Q: The target is a NIF system FeS cluster assembly NifU C-terminal domain-containing protein from Desulfurococcaceae.

Target sequence: MDKKPVEHVRRVAEKAIEIYNRYRSPEAIAELVDFKENGEEAVVAVRFSGSFCSTCGVRDWVEDYAYTLEELGYHAELVKYIEPEHGDNYRIGVFKIRIKGQENHSGDNQDARPT

Starting minibinder: SEEIRERALERVLAIARARGLSLPAVFRVPPIAVKRGITGESPDDERILKEEFRAKFGDRYSDAEEIIRLYLEALRELN

The two are predicted to dock like this:
């Protein structure tokens, strides 16, 4: 019998990718490219590709992944935003996801205003 | 409910794509509405959502008010 708490958070990150892509493709397509965790938080790198790179608010498209995680009940934030060297049509966002077993933020039954 | 919010988002996305509205603004509205418990049923919902959106994003999206109205209308119709 396996216990895989990290597999749970990884699956949440992957579910957020699916949800992100369901509504934002083809303008932006997200792909999970790295996942690390230390028991209290996960750090995930996500590549976002598409024509959104030629629009206003390019960073907003990337940051939407954090909001997608928040819709799933996880505290997440964009901590690094990486642009390509030569104007290629992708971005990489690095996100921190809080793992600790505190309750997911679902409505207002928790005082879950972290900052 | 989550289903109602998803269906409202889908409707607003379809309209925004057809009219060329700011898609990032469309995606930004539901999380704020959820955090504030906005269901589209209160006469103050539009004002509150506009204020919260502007506080968070400034005047970045000139079409934000239209998007907010569309979202609240969709919520009301789907509730």
């Amino acid at each position: 019998m396996d216990k895989k708490p990290v597999e749970h958070v990884r699956r949440v990150a992957e579910k957020a990718i699916e949800i992100y892509n369901r509504y934002r493709s083809p303008e932006a397509i997200a792909e999970l490219v790295d996942f690390k965790e230390n028991g209290e938080e996960a750090v995930v790198a996500v590549r976002f590709s598409g024509s959104f790179c030629s629009t206003c608010g390019v960073r907003d498209w990337v940051e939407d992944y954090a909001y997608t995680l928040e819709e799933l009940g996880y505290h997440a934030e964009l901590v690094k935003y990486i642009e390509p060297e030569h104007g290629d049509n992708y971005r990489i966002g690095v996100f921190k996801i809080r793992i600790k077993g505190q309750e997911n933020h679902s409505g207002d039954n928790q005082d879950a205003r972290p900052t | 409910s989550e289903e109602i919010r998803e269906r409202a988002l889908e409707r607003v996305l379809a309209i925004a794509r057809a009219r060329g509205l700011s898609l990032p603004a469309v995606f930004r509205v539901p999380p704020i509405a959820v955090k504030r418990g906005i269901t589209g049923e209160s006469p103050d919902d539009e004002r509150i959502l506009k204020e919260e959106f502007r506080a968070k994003f400034g005047d970045r999206y000139s079409d934000a008010e239209e998007i907010i109205r569309l979202y609240l209308e969709a919520l009301r119709e789907l509730n």

A: All structures and binding effects here are computed predictions, not laboratory measurements.

Q: If R17Y and V34K were the only differences from the starting design, would predicted binding stay the same?

A: No, it would decrease. R17, in the binder's first helix, hydrogen-bonds to the backbone of target Y23 and forms a salt bridge with target E27. V34, in the second helix, has no lasting contact. Tyrosine cannot supply arginine's positive charge, which may explain the loss, but the variant has no reliable placement on the target and the two edits cannot be separated. The starting design remains the working design.

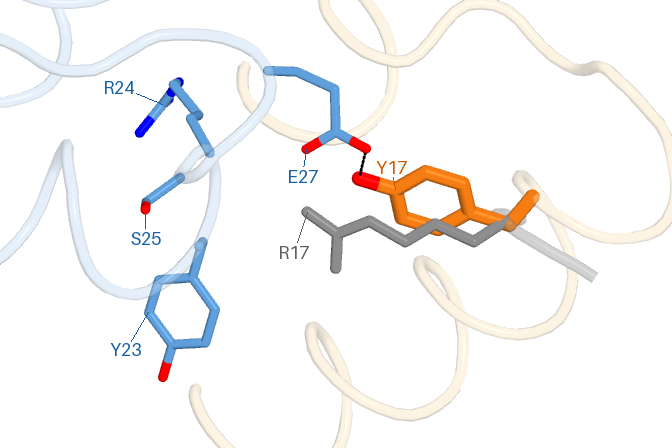
R17Y near target Y23, R24, S25 and E27, with the old side chain gray, the new one orange and the target's residues blue. Here and below, any dashes link polar atoms that lie close in one sampled model; the discussion ignores those that don't recur across predictions.

Q: How does the P31H variant stack up against the working design on binding?

A: Far ahead of it in the predictions. Proline 31, in the second helix, only grazes target E71. Histidine rests against target Y67 and hydrogen-bonds to E71, while binder R17 gains a hydrogen bond to the backbone of target S25. A ring that can also donate a hydrogen bond plausibly suits this spot, where an aromatic residue lies beside an acidic one. P31H is carried forward.

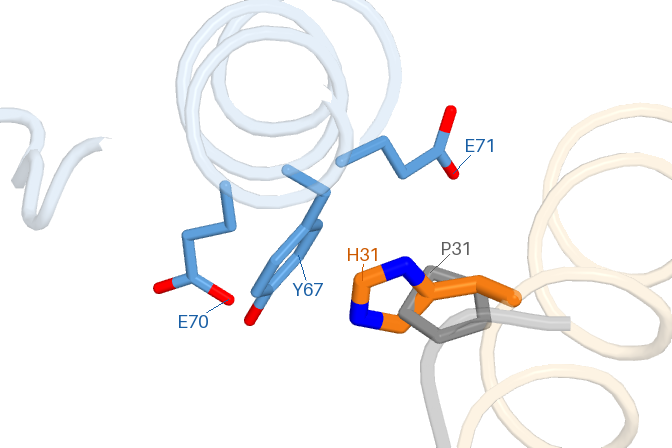
P31H with target Y67, E70 and E71.

Q: Do E51R and I68M together improve, impair or maintain binding?

A: They likely improve it. Position 51 is in the third helix and 68 in the fourth, and neither holds a contact with the target before or after. Elsewhere, binder K56 gains a salt bridge with target E70. Trading a negative charge for a positive one might suit this acidic surface, but the effect appears indirect and neither edit can be credited alone. Both join the working design.

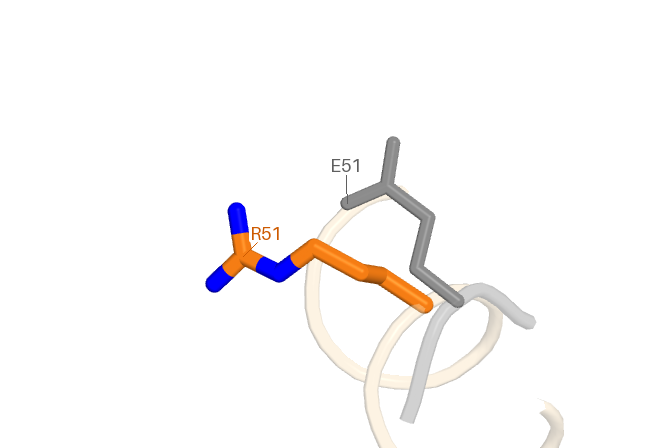
E51R, with no target residue close enough to be drawn.

Q: Would you classify L13F as affinity-enhancing, affinity-reducing or neutral?

A: It is predicted to be strongly affinity-reducing. L13, in the first helix, lies against target Y23, whereas the larger phenylalanine hardly reaches that ring. Binder R17 also loses its hydrogen bond to the Y23 backbone, and binder L23 comes away from target E27, although binder P24 gains contact with target D60. The rigid ring probably fits poorly where leucine sits, disturbing its neighbors. Leucine stays.

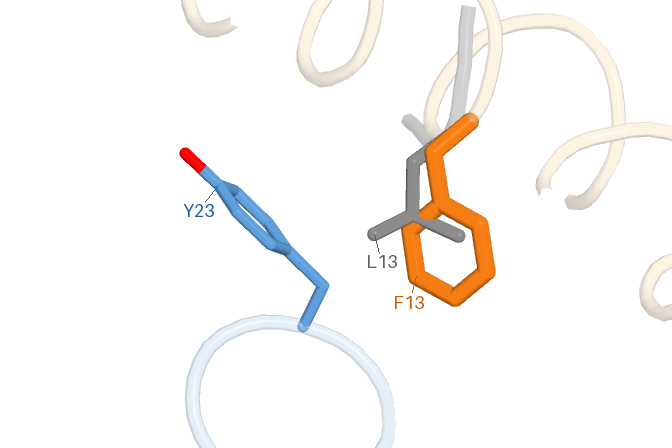
L13F with target Y23.

Q: With R17F as the only change, would binding be expected to hold steady?

A: No, it would fall sharply. In the working design, R17 hydrogen-bonds to the backbone of target Y23 and S25 and pairs with target E27. Phenylalanine merely leans on E27, and binder L23 loses its contact with that residue. This edit comes alone, so it gives clearer evidence than R17Y that the site favors charge and hydrogen-bond donors over an aromatic ring. It is dropped.

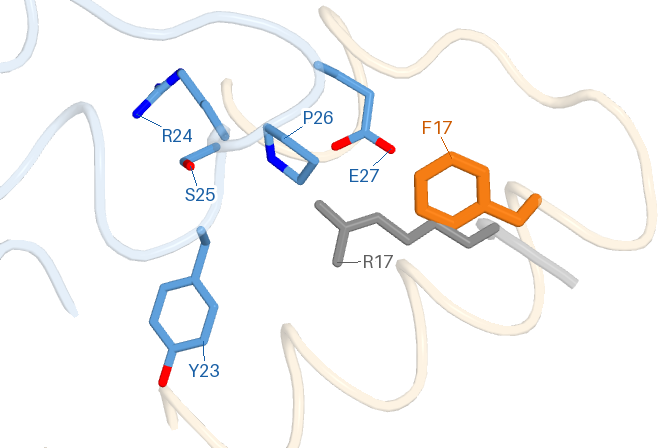
R17F with target Y23, R24, S25, P26 and E27.

Q: Where does a variant with K56Q and F57E stand against the working design?

A: Far behind it on predicted binding. Both of these third-helix residues sit against target Y67, and K56 also forms the salt bridge with target E70. Glutamine and glutamate only brush Y67, and the bridge is gone. Binder R28 picks up contact with Y67, evidently without making up for it. Lost hydrophobic cover and a more negative charge near an acidic helix could both contribute. Neither edit is kept.

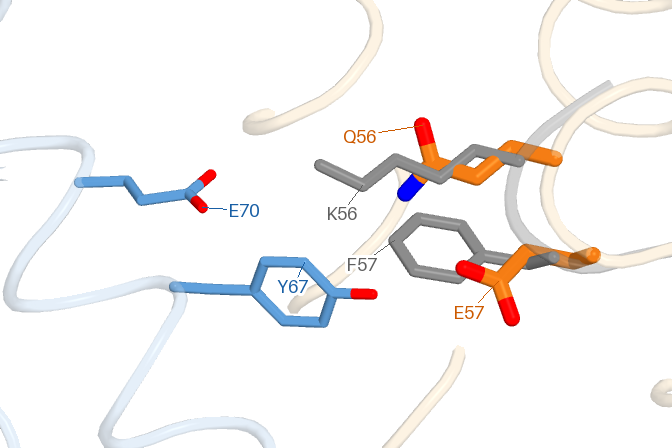
K56Q and F57E with target Y67 and E70.

Q: What is your estimate for R17N with F57N: improved, impaired or maintained binding?

A: Likely impaired, and by a large margin. The variant cannot be placed on the target with confidence, so its new contacts are unknown. Asparagine is short and neutral, probably a poor substitute both for R17 reaching to target E27 and the nearby backbone, and for F57 covering target Y67. The working design is unchanged.

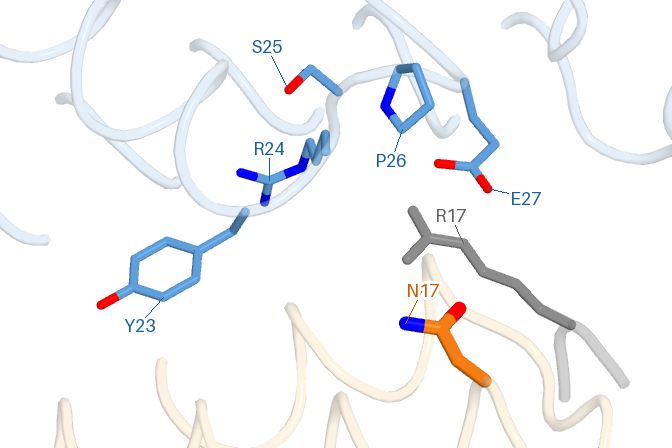
R17N with target Y23, R24, S25, P26 and E27.

Q: Is L13I affinity-enhancing, affinity-reducing or neutral?

A: Affinity-reducing, according to the predictions, though less so than L13F. Isoleucine still lies against target Y23, but binder E10 loses its hydrogen bond to that tyrosine. Isoleucine is the same size as leucine and branches closer to the backbone, so shape appears to matter here as well as hydrophobicity. L13 is retained.

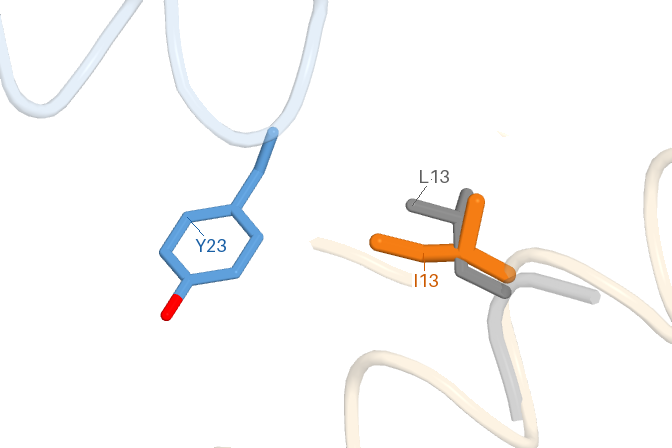
L13I with target Y23.

Q: If F27I and R28Q were the only differences, would modelled binding remain the same?

A: No, it would decrease greatly. These neighbors are in the second helix. F27 nestles against target Y23, R24 and W61, while R28 forms salt bridges with target D60, E63 and D64 and hydrogen-bonds to the D60 backbone. No dependable arrangement emerges for the variant. The edits remove both a broad ring and the charge facing an acidic cluster, and either could be responsible. Both are discarded.

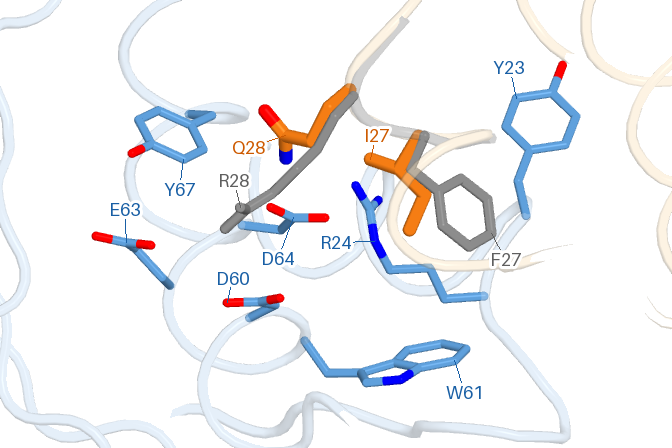
R28Q and F27I, laid onto the earlier design's pose, with target Y23, R24, D60, W61, E63, D64 and Y67.

Q: How does L13A compare with the working design?

A: It is predicted to bind far more weakly. Alanine gives up leucine's contact with target Y23, the binder shifts on the target, and binder E10 loses its hydrogen bond to Y23. A methyl group seems too small to span the gap. With larger, smaller and differently branched replacements all behind it, leucine looks like a close fit, and it stays.

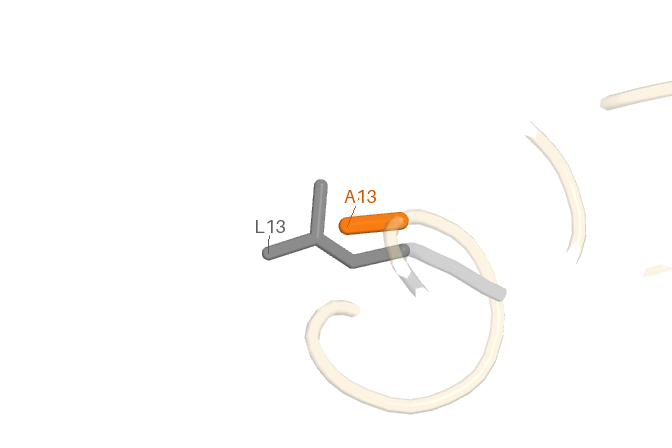
L13A, with the old binder laid onto the new pose and no target residue close enough to be drawn.

Q: Would F27I with R60K improve, impair or maintain binding?

A: The pair likely impairs it severely, and the variant's position on the target is uncertain. F27I again removes the ring that meets target Y23, R24 and W61. Binder R60, in a loop, forms a salt bridge with target D60, and lysine at least preserves the charge. That makes F27I the likelier cause, although this round does not isolate it. Neither edit is adopted.

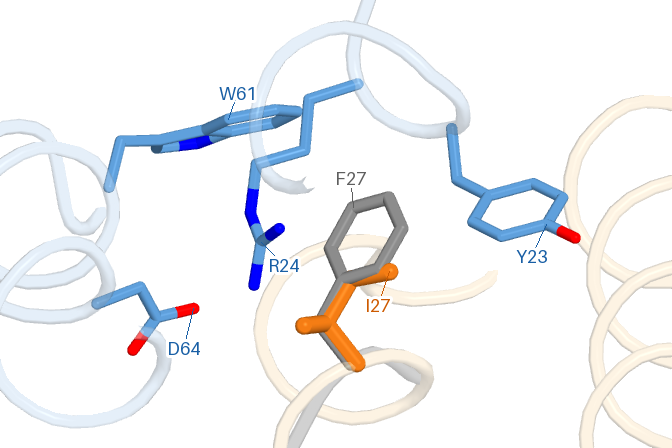
F27I, laid onto the earlier design's pose, with target Y23, R24, W61 and D64.

Q: How would you class the effect of P30H and R60E on affinity?

A: Affinity-enhancing in the predictions. P30, in the second helix, has no stable contact, and histidine there only skims target E71. R60E replaces the salt bridge to target D60 with a nearby like charge, which would normally be unfavorable. Binder V34 gains contact with target E71, and binder Y61 with D60. Meanwhile, binder E6 loses a salt bridge to target R22, E10 its hydrogen bond to target Y23, and R17 its bond to the target S25 backbone. These contacts do not clearly explain the gain. Both edits enter the working design.

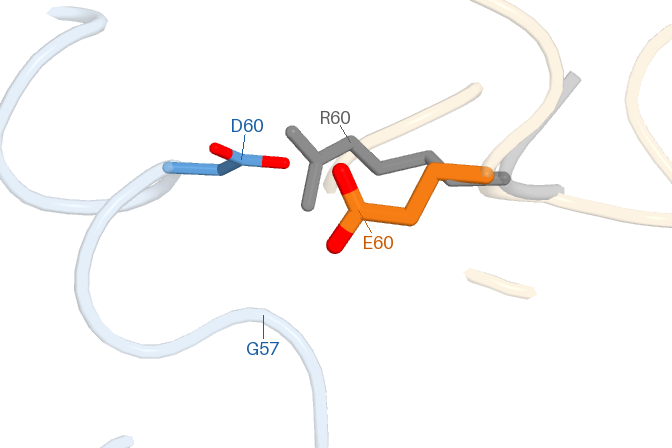
R60E with target G57 and D60.

Q: Suppose F27Y and E60L were the only changes. Would binding be expected to stay level?

A: No, it would drop steeply, and the modelling gives no trustworthy placement. Leucine at binder position 60 removes the like charge beside target D60. Tyrosine adds a hydroxyl to the ring lying among target Y23, R24 and W61, where it may lack room or a partner. Every variant that replaces F27 fares badly, though each carries a second edit. F27 and E60 remain.

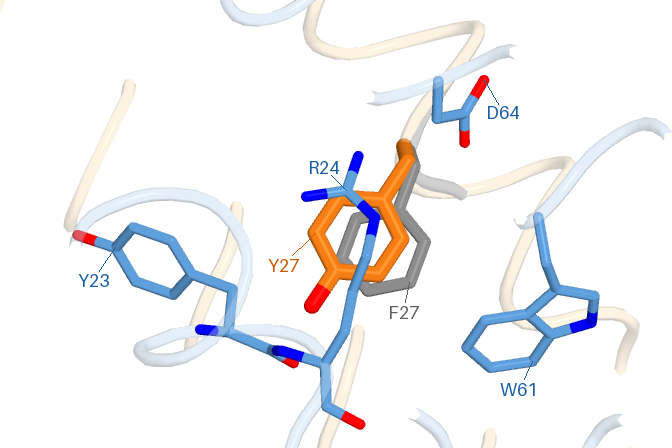
F27Y, laid onto the earlier design's pose, with target Y23, R24, W61 and D64.

Q: How does the variant with E10Y and L23Y measure up?

A: It falls behind the working design in predicted binding. Each tyrosine keeps the partners of the residue it replaces: target Y23 for position 10 in the first helix, and target E27 and W61 for position 23 in the second. Binder E6 gains contacts with target R22 and Y23, but L13 loses touch with Y23 and R17 loses its backbone hydrogen bond there. The added bulk may displace these more useful contacts. Both edits are set aside.

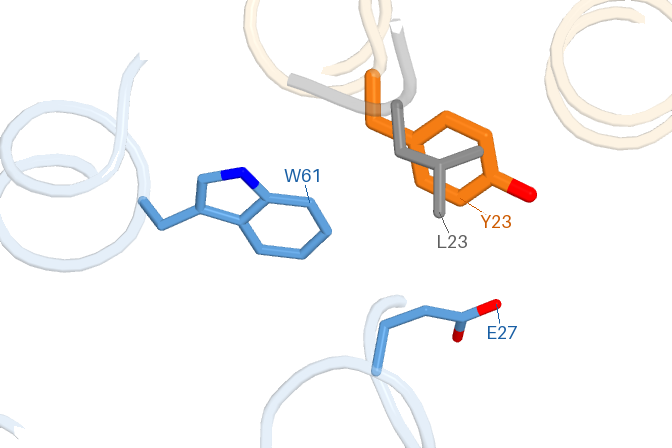
L23Y with target E27 and W61.

Q: Is H30S likely to improve, impair or maintain binding?

A: It likely maintains it. Histidine's faint contact with target E71 disappears with serine, and binder R17 regains its hydrogen bond to the target S25 backbone. The histidine ring therefore seems to add little. The earlier gain might reflect the removal of proline, R60E or both. With no clear advantage for serine, H30 stays.

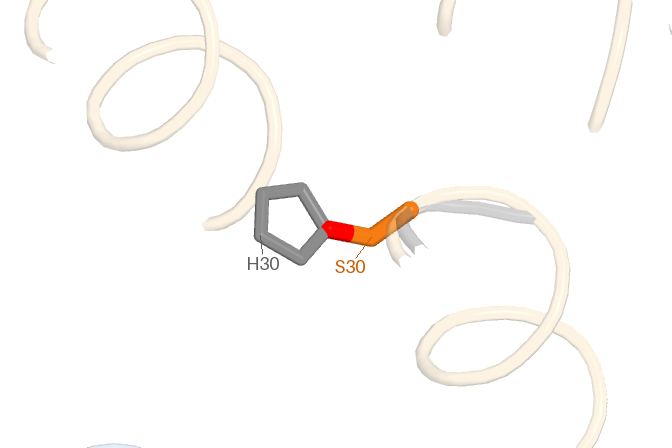
H30S, with the old binder laid onto the new pose and no target residue close enough to be drawn.

Q: Do R17K and R28H together enhance affinity, reduce it or leave it alone?

A: They are predicted to reduce it greatly. Lysine keeps the salt bridge to target E27 but loses R17's hydrogen bond to the target Y23 backbone. Histidine, shorter and mostly neutral, rests on target Y67 and gives up R28's salt bridges with target D60, E63 and D64. Binder H31, K56 and Y61 also lose contacts with target E71, E70 and D60, respectively. Arginine's reach and its charged, hydrogen-bonding tip probably matter, though the loss cannot be divided between the sites. Neither edit is kept.

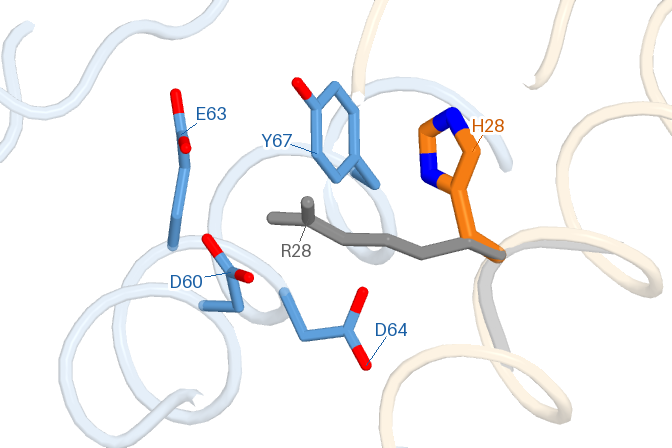
R28H with target D60, E63, D64 and Y67.

Q: Which design is best overall?

A: The one carrying P30H, P31H, E51R, R60E and I68M. It is predicted to bind far better than the start, with a confidently modelled interface.

Final sequence: SEEIRERALERVLAIARARGLSLPAVFRVHHIAVKRGITGESPDDERILKREFRAKFGDEYSDAEEIMRLYLEALRELN

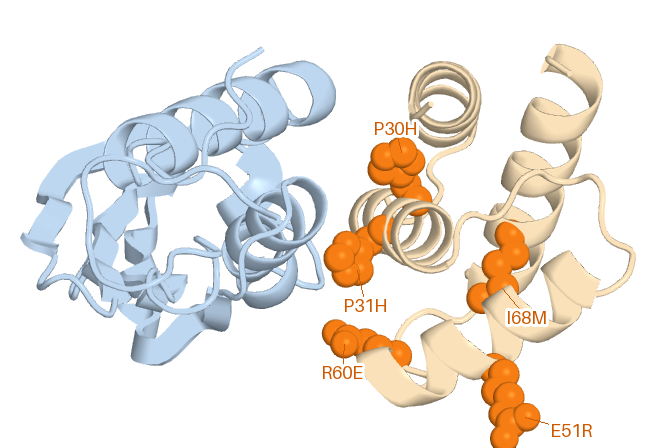
The final complex, with the target pale blue, the binder pale orange and side chains that differ from the start as orange spheres.

Q: What does this target want from a binder?

A: The predictions favor close hydrophobic packing around its aromatic residues, with positive charges and hydrogen-bond donors reaching the acids nearby. Around target Y23 and W61, that means binder L13 and F27, supported by L9, E10, L23 and P24. They favor arginine at 17 for target E27 and the Y23 backbone, and at 28 for target D60, E63 and D64. Around target Y67, E70 and E71, they favor H31, the clearest single gain, along with K56 and F57. The evidence for 27, 28, 56 and 57 comes only from paired edits.

Position 30 tolerates serine or histidine, and binder position 60 does not appear to need its salt bridge. The predictions argue against reshaping L13, replacing F27 or either key arginine, putting tyrosines at both 10 and 23, or swapping the residues over target Y67 for shorter polar ones.